Target, a bacterial DUF6968 domain-containing protein: MDLGKIVAQRQLEGVAPDGSRFDVVIRFGAPRPDPLSGNGDWECPHQIVGLGDDSVGAAFGVDSLQALLLSVYAVRIKLAESDITVNWLGMPELGLTVAPLVS

Starting design, an 89-residue minibinder: MKKEFSIPYDEKDSVYVTLEKIGKDYFTAKIYIGKDKKDLKDYAYKLEVYRKDGGNFVRYILGEDVKPISYENLEKIIDEFIEFAKANN

Backbone model:
């Protein structure tokens, strides 16, 4: 899966269990029509670089905005499942919260 | 593995959530909104989280009984899901 055009990213700091520190970068690609969807759904690719698995993932939604917001949640979930502690600007709060997905 | 919980929706209704690990690389959260869990046959929302070919994927599925859900309630559900996924990984 291709990340495509990067539309947003954030620099984070990873802390390994041994206390060593390293760069973690989260990236979001431009939302695009999902080529495998028959219903006109959208995908928003993302990538987490520096945690040992730089594979491109994605979130899928009914439009480009929903796909984008869900992609932020997908990154938040993957970071939280990691054994690596990640910080943003020296804080444990990563700022990966989003507006409601429905109105 | 399953975890069930509820949070208030309004004075009459609650949000009922069923978290489930389906397999090593596949988790779901089914979200029901109504007065009594026993009377709710279909979810309002389903969140699918899965891994495929090294990638991490999230899909949001609307059910038939869609009701608006607050940002605060969605954040609580995501936080509970993260704790569930970590505990059962």
């Amino acid at each position: 899966m291709d990340l495509g055009k990067i539309v947003a990213q954030r620099q984070l700091e990873g802390v390994a269990p041994d206390g060593s520190r390293f760069d973690v970068v989260i990236r979001f690609g431009a939302p695009r029509p999902d080529p495998l969807s028959g219903n006109g759904d959208w995908e928003c690719p993302h990538q987490i670089v520096g945690l040992g698995d730089d594979s491109v993932g994605a979130a899928f939604g009914v439009d480009s905005l929903q796909a984008l917001l869900l992609s932020v949640y997908a990154v938040r979930i993957k970071l939280a499942e990691s054994d690596i502690t990640v910080n943003w600007l020296g804080m444990p709060e990563l700022g990966l919260t989003v507006a409601p997905l429905v109105s | 593995m399953k975890k069930e919980f509820s949070i208030p929706y309004d004075e009459k209704d609650s949000v009922y959530v069923t978290l489930e690990k389906i397999g090593k690389d596949y988790f779901t959260a089914k979200i029901y909104i109504g007065k009594d869990k026993k009377d709710l046959k279909d979810y309002a929302y389903k969140l699918e989280v899965y891994r495929k070919d090294g990638g991490n994927f999230v899909r949001y599925i609307l059910g038939e009984d869609v009701k608006p859900i607050s940002y605060e309630n969605l954040e609580k559900i995501i936080d509970e899901f993260i704790e569930f996924a970590k505990a059962n990984n």

The site on the target combined an exposed strand, from Gly57 to Phe60, with a helix face bearing Leu70, Tyr73, Ala74 and Ile77 beside the charged Arg76, Lys78 and Glu81. The binder paired its fifth strand with the target's strand and laid its helix against the target's helix. All structures and outcomes here were predicted by computation and judged at the interface, not measured.

The first design carried Y60M in the binder's fifth strand, where Tyr60 had rested against the target's Gln66 and Leu70. Following Y60M, the target was predicted to be bound far better than by the starting design. Met60 kept both contacts and added a backbone hydrogen bond with target Phe60. A slimmer, flexible, nonpolar side chain probably let the strands settle together. Y60M was carried forward.

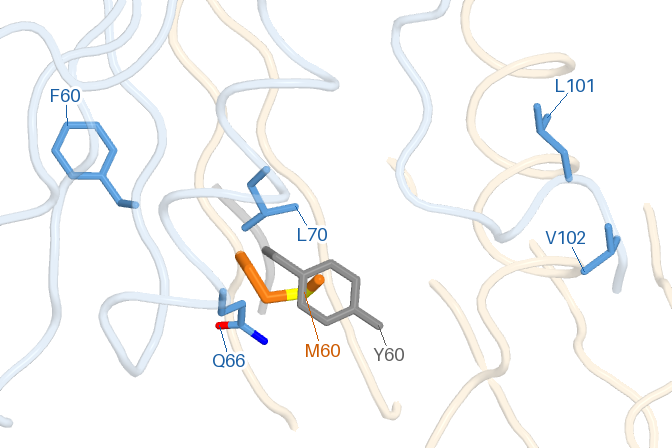
Y60M, with the old side chain in gray, the new one in orange and target residues, including Phe60, Gln66 and Leu70, in blue. Here and below, any dashes link polar atoms that lie close in one sampled model; the text goes by what most predictions agree on, which may be fewer bonds.

E75K reversed a charge on the binder's helix, where Glu75 had hydrogen-bonded to the target's Tyr73 and Thr97, touched its Ala99 and formed a salt bridge with its Arg76. According to the model, the mutation likely diminished binding greatly relative to the best design so far. No reliable complex emerged, plausibly because lysine faced the like-charged Arg76 and could not accept hydrogen bonds.

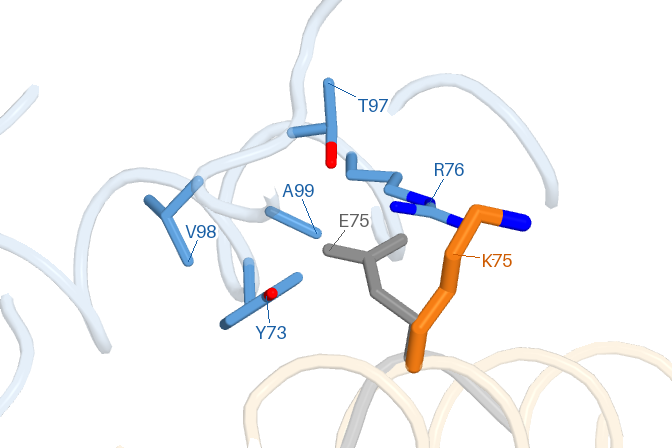
E75K, overlaid on the earlier pose, near target Tyr73, Arg76 and Thr97.

Y50D+R59V altered two binder strands. Tyr50, in the fourth, had only grazed target Phe60, while Arg59, in the fifth, had lain against that ring and paired with target Asp34. The modelled complex was likely far looser than with the best design so far. Its geometry was uncertain, and this design alone could not separate the two mutations.

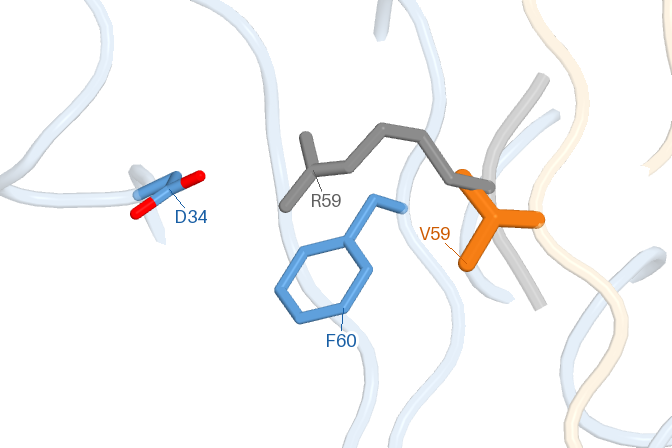
R59V, overlaid on the earlier pose, near target Asp34 and Phe60.

R51L+R59K replaced Arg59 again, along with fourth-strand Arg51, which had formed a salt bridge with target Glu81 close to target Lys78. When the pair was tried, binding dropped far below the best design so far, per the model. The binder could not be placed with confidence. Leucine could not pair with Glu81, which may have contributed.

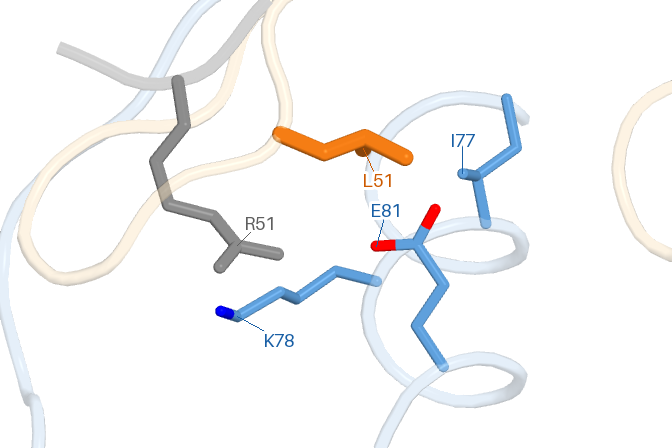
R51L, overlaid on the earlier pose, near target Ile77, Lys78 and Glu81.

G55Q+E75H added a side chain at binder Gly55, which had skimmed the target's Ser55 to Gly57, and replaced the glutamate facing target Tyr73 and Arg76. The variant was predicted to bind far less tightly than the best design so far, and had no dependable pose. A mostly neutral histidine would be a poor partner for Arg76, though losing glycine's flexibility could also have mattered.

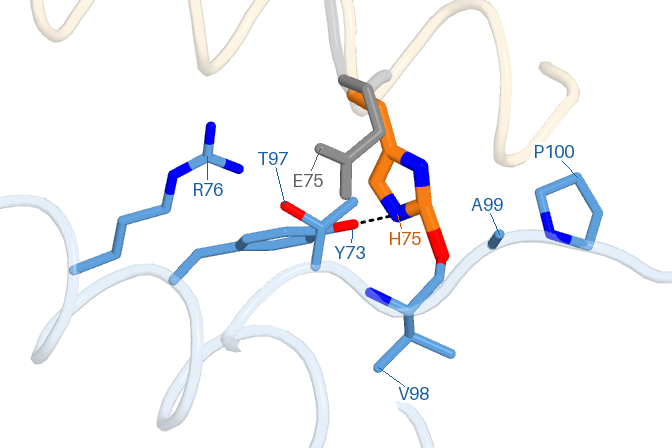
E75H beside target Tyr73, Arg76 and Thr97 to Pro100.

R59V was then made alone, removing the binder arginine that had reached target Asp34 and Phe60. With this mutation, the target was expected to be bound far worse than by the best design so far. No clear binding mode remained, so R59V was enough to produce a loss like that of Y50D+R59V. Valine suits strands, but was probably too short to cover Phe60 and offered Asp34 no charge.

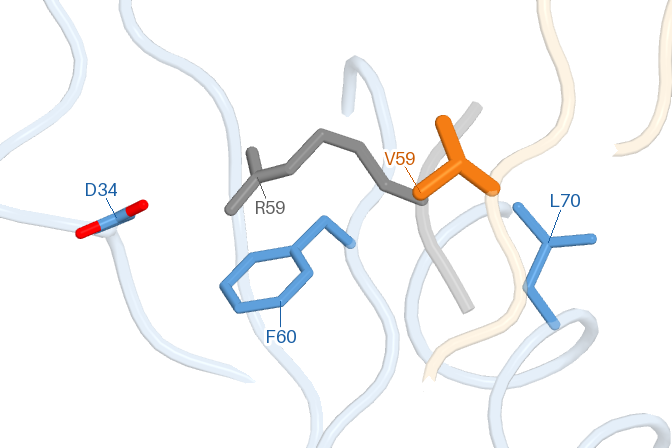
R59V beside target Asp34, Phe60 and Leu70.

R59K+M60R put lysine at that same position and replaced binder Met60, which had touched target Gln66 and Leu70. The model indicated that the pair likely weakened binding compared with the best design so far. Lys59 stayed on target Phe60 without the Asp34 salt bridge, and Arg60 kept methionine's neighbours but lost its backbone bond. Lysine's shorter reach or a charge beside nonpolar Leu70 could have been responsible.

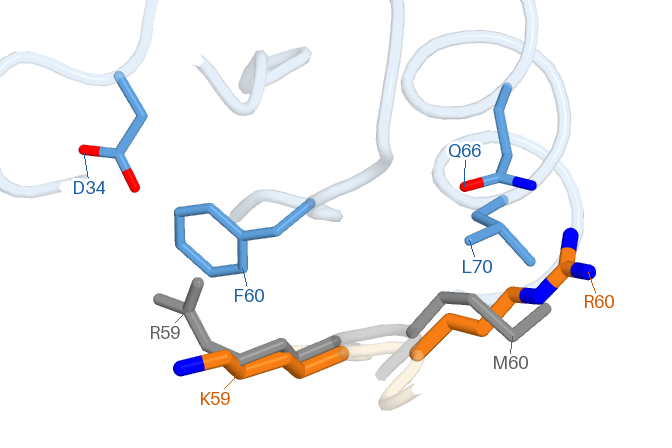
R59K+M60R beside target Asp34, Phe60, Gln66 and Leu70.

V58M lengthened a side chain in the binder's fifth strand, where Val58 had made backbone hydrogen bonds with the target's Ala58 and Phe60 and touched its Ala74. The predicted complex was likely about as tight as with the best design so far. Met58 kept those contacts and also reached target Ala59, Leu70 and Tyr73. The contacts did not explain why this brought no gain, and the mutation was not kept.

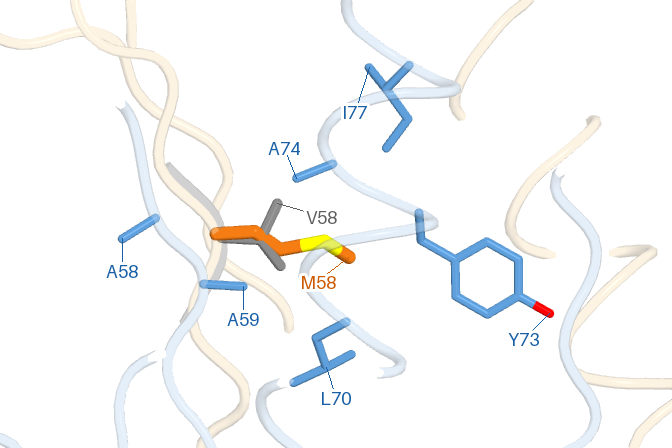
V58M among target Ala59, Leu70, Tyr73 and Ala74.

N56S+R59L removed the binder's link to target Asp34 and shortened fifth-strand Asn56. That asparagine had bonded through its backbone to target His46 and Ala58, hydrogen-bonded to the backbone of target Ala74 and leaned on target Lys78. With both in place, modelled binding fell far below the best design so far, leaving no trustworthy structure. Given R59V, losing the arginine was a plausible cause, although serine's share was unknown.

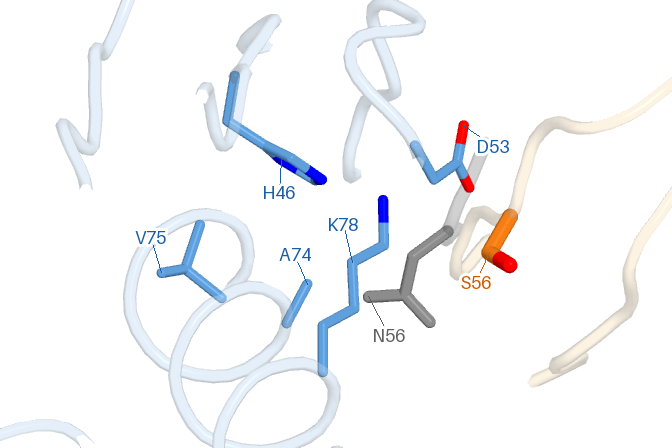
N56S near target His46, Ala74 and Lys78.

M60Y+E75L restored the binder's tyrosine beside target Gln66 and Leu70 and put leucine in place of the acid paired with target Arg76. This variant was computed to bind much less tightly than the best design so far. Its placement was unresolved, but undoing Y60M and denying Arg76 a polar partner could both have hurt.

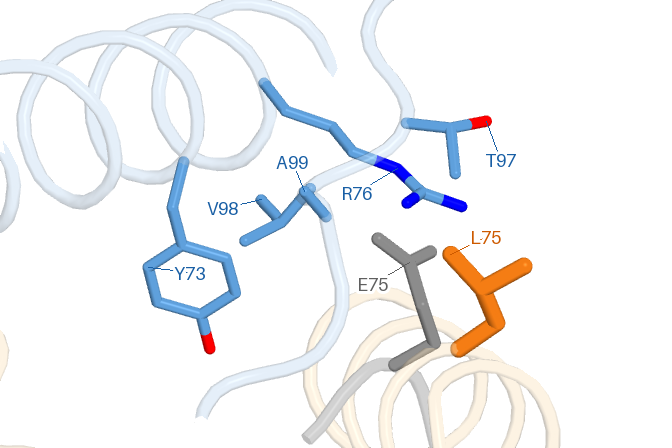
E75L near target Tyr73, Arg76 and Thr97.

E75Y+F81L changed the binder's helix at the same acid and at Phe81, which had rested on target Ile77. Following these mutations, the target was predicted to be bound far worse than by the best design so far. The model settled on no arrangement. A bulky, uncharged ring may have fitted poorly beside Arg76, and leucine may have covered less of Ile77.

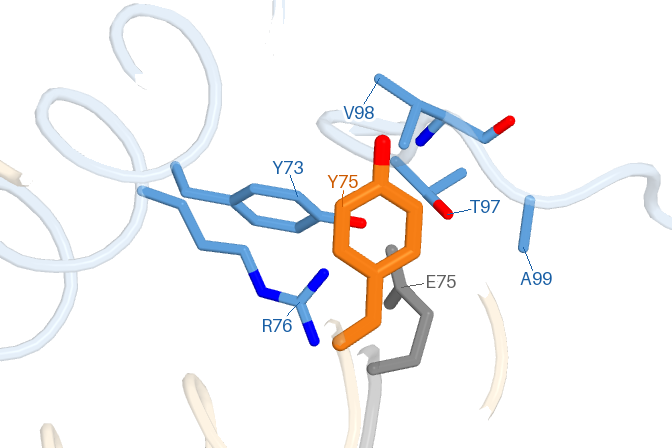
E75Y, overlaid on the earlier pose, near target Tyr73, Arg76 and Thr97.

L74V+E75Q altered adjacent binder helix residues that had both touched target Tyr73. By the model's account, the pair likely reduced binding relative to the best design so far. Val74 touched target Leu101 instead of Tyr73. Gln75 hydrogen-bonded to target Tyr73, Arg76 and the Val98 backbone, but made no salt bridge. The missing charge or the thinner packing on Tyr73 could have explained the decline.

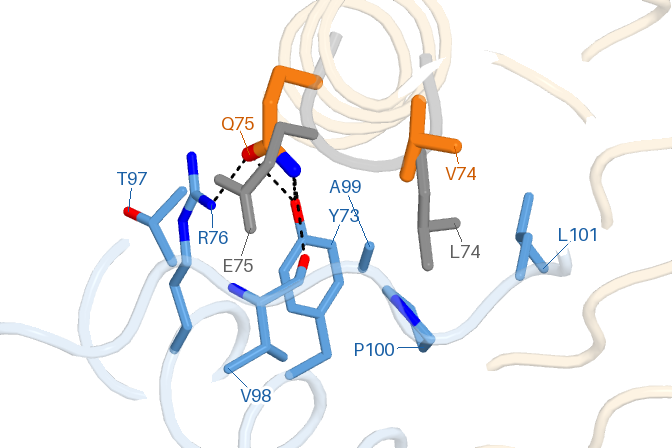
L74V+E75Q near target Tyr73, Arg76, Val98 and Leu101.

V58M+D79A again replaced the binder valine over target Ala74 and removed helix residue Asp79, another salt-bridge partner of target Arg76. The computed complex was likely no different in strength from that of the best design so far, and neither mutation was kept. Met58 touched target Tyr73, Ala74 and Ile77, while Ala79 made no lasting contact. The binder also lost Arg59's salt bridge and Met60's backbone bond, so neither seemed essential in itself. Since V58M alone had been neutral, Asp79 appeared dispensable here.

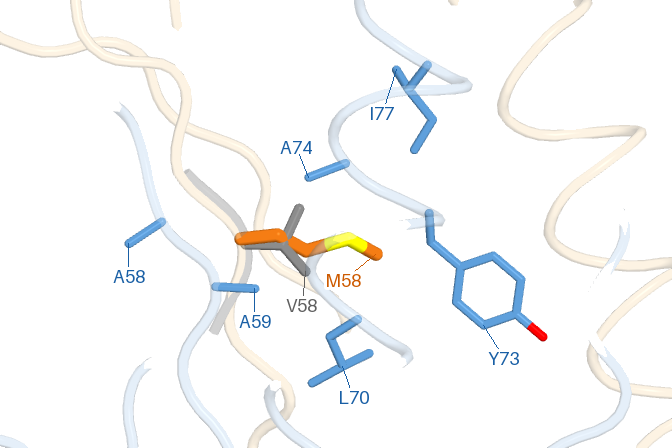
V58M among target Leu70, Tyr73, Ala74 and Ile77.

Y71K+D79E lengthened that same partner of Arg76 and replaced binder helix residue Tyr71, which had lain along the target's loop from Val98 to Pro100. Once these were introduced, predicted binding dropped steeply from the best design so far. No convincing pose was found. Trading a ring for a charge against a nonpolar loop was a likely cost, but was not tested alone.

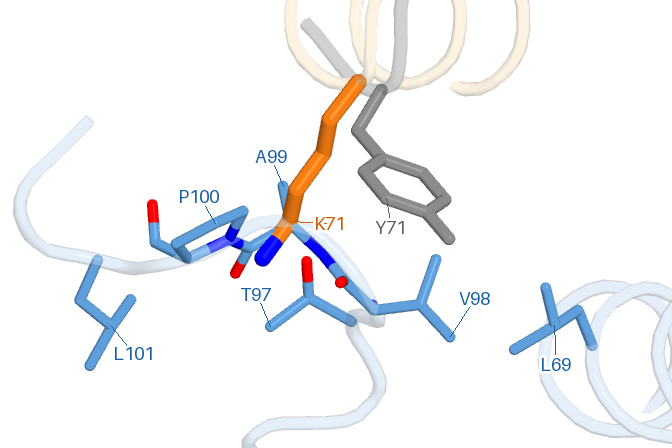
Y71K, overlaid on the earlier pose, near target Leu69 and Val98 to Pro100.

F57W+V58Y enlarged two residues in the binder's fifth strand. Phe57 had touched the target's Met1, Gly57, Ala58 and Phe60, and Val58 had faced its Ala74. The variant was expected to bind far less tightly than the best design so far. The structure was too uncertain to interpret, though either larger ring might have crowded the paired strands apart.

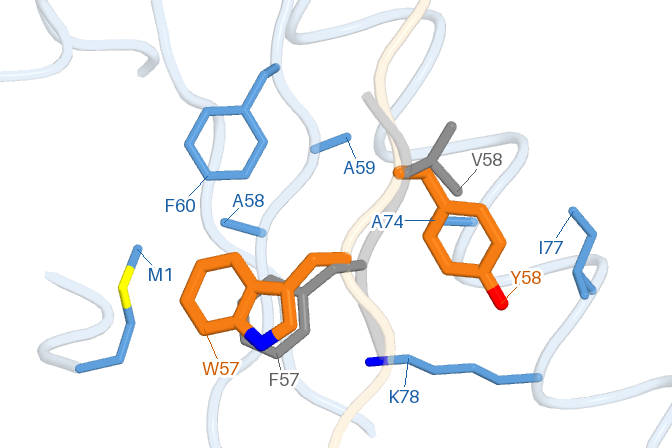
F57W+V58Y near target Met1, Ala58, Phe60 and Ala74.

L47A+R51K changed the binder's fourth strand, where Leu47 had just brushed target Leu70 and Arg51 had paired with target Glu81. After these mutations, the target was modelled as less well bound than by the best design so far. Ala47 made no stable contact, and Lys51 paired with target Asp53 instead, still near Lys78. Binder Glu75 also lost its hold on target Tyr73. The changed salt bridge, or a gap left by leucine, may have unsettled the interface.

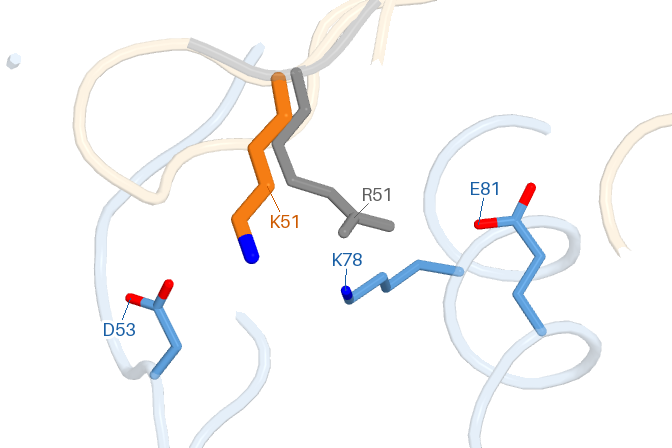
R51K near target Asp53, Lys78 and Glu81.

R51M+I82Q removed the binder's charge facing target Glu81 and replaced helix residue Ile82, which had sat against target Ile77 and Ala80. The model suggested that binding was likely much weaker than with the best design so far, and gave no firm pose. Methionine could not form the salt bridge, and polar glutamine probably suited the nonpolar patch poorly.

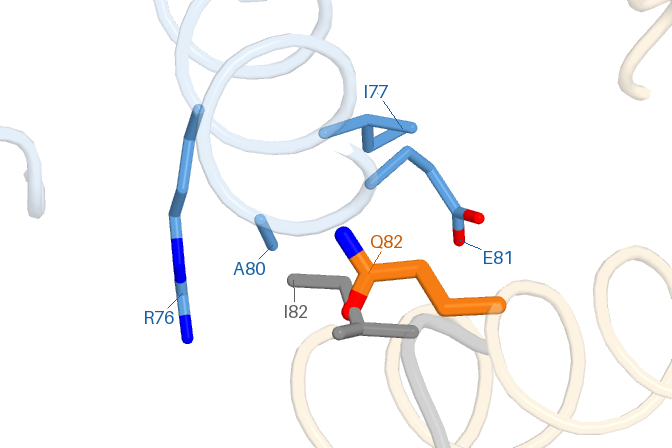
I82Q near target Arg76, Ile77, Ala80 and Glu81.

N56L+V58L placed two leucines in the binder's fifth strand, where Asn56 had met target Ala74 and Lys78 and Val58 had touched Ala74. The predicted complex was likely tighter than with the best design so far. Both positions kept their backbone bonds. Leu56 gave up asparagine's side-chain hydrogen bond and packed against target Ala74, Ile77 and Lys78, while Leu58 reached target Leu70, Tyr73 and Ala74. Together they probably covered the nonpolar helix face more fully, though neither could be credited alone. Both were carried forward with Y60M.

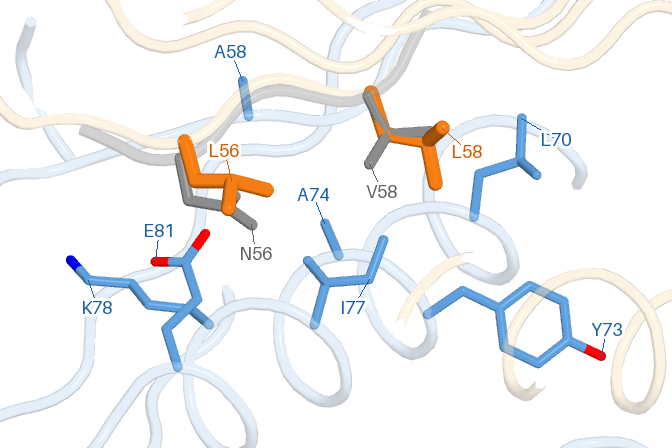
N56L+V58L among target Leu70, Tyr73, Ala74, Ile77 and Lys78.

R51K+E75D shortened two binder side chains while keeping their charges. In the leucine-bearing design, Arg51 had paired with target Asp53 and Glu81, and Glu75 had engaged target Tyr73, Arg76, Thr97 and the backbone of Val98 and Ala99. When the pair was tried, binding rose above the best design so far, per the model. Lys51 paired with Glu81 alone. Asp75 lost the bonds to the loop backbone but kept the Arg76 salt bridge and the hydrogen bonds to Tyr73 and Thr97. The contacts did not explain the gain, although a shorter acid may have been easier to hold in place. Both mutations were kept.

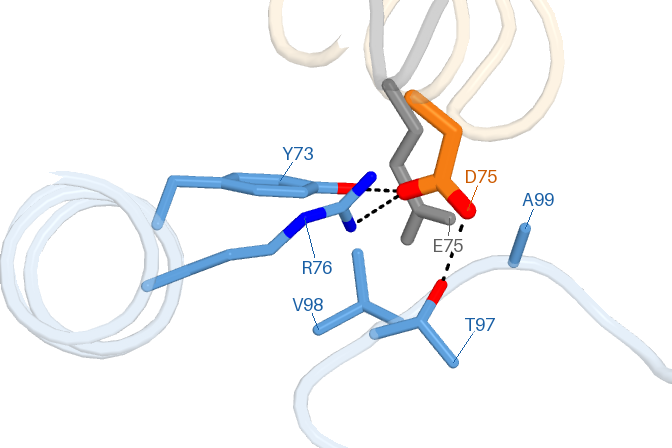
E75D near target Tyr73, Arg76 and Thr97.

The best design overall, predicted to bind far better than the start and with a confidently modelled interface, was R51K+N56L+V58L+Y60M+E75D: MKKEFSIPYDEKDSVYVTLEKIGKDYFTAKIYIGKDKKDLKDYAYKLEVYKKDGGLFLRMILGEDVKPISYENLDKIIDEFIEFAKANN

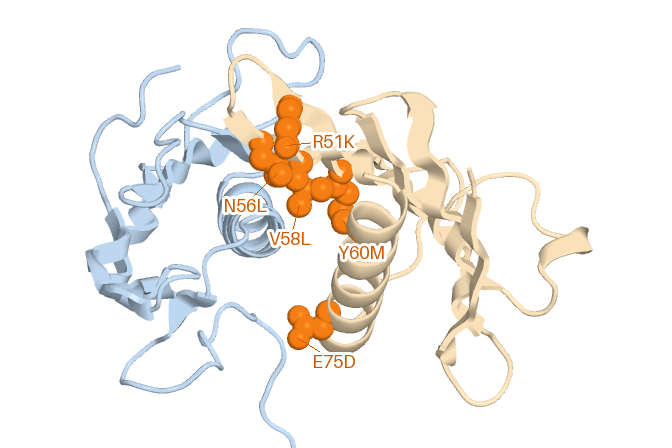
The final complex, with the target in pale blue, the binder in pale orange and the side chains that differ from the start as orange spheres.

The predictions favored a binder strand paired with the target's Ala58 and Phe60 and carrying medium-sized nonpolar side chains toward its helix: methionine at binder position 60, and leucines together at 56 and 58. Between these, they favored arginine at binder position 59, lying over target Phe60 near Asp34. They also favored an acid at binder position 75 for target Tyr73, Arg76 and Thr97, and a positive residue at 51 for target Glu81, with aspartate and lysine the best combination tried. Binder Phe57, Tyr71, Phe81 and Ile82 supplied aromatic or nonpolar packing that seemed worth preserving, although each was changed only alongside another mutation. Binder Asp79 appeared to matter less.

The predictions disfavored valine at binder position 59, tyrosine at 60 and lysine at 75. On the less direct evidence of paired mutations, they also argued against uncharged residues at 51 or 75, other replacements for Arg59, a charge at 60, larger rings at 57 and 58, and charged or polar replacements at 71 and 82.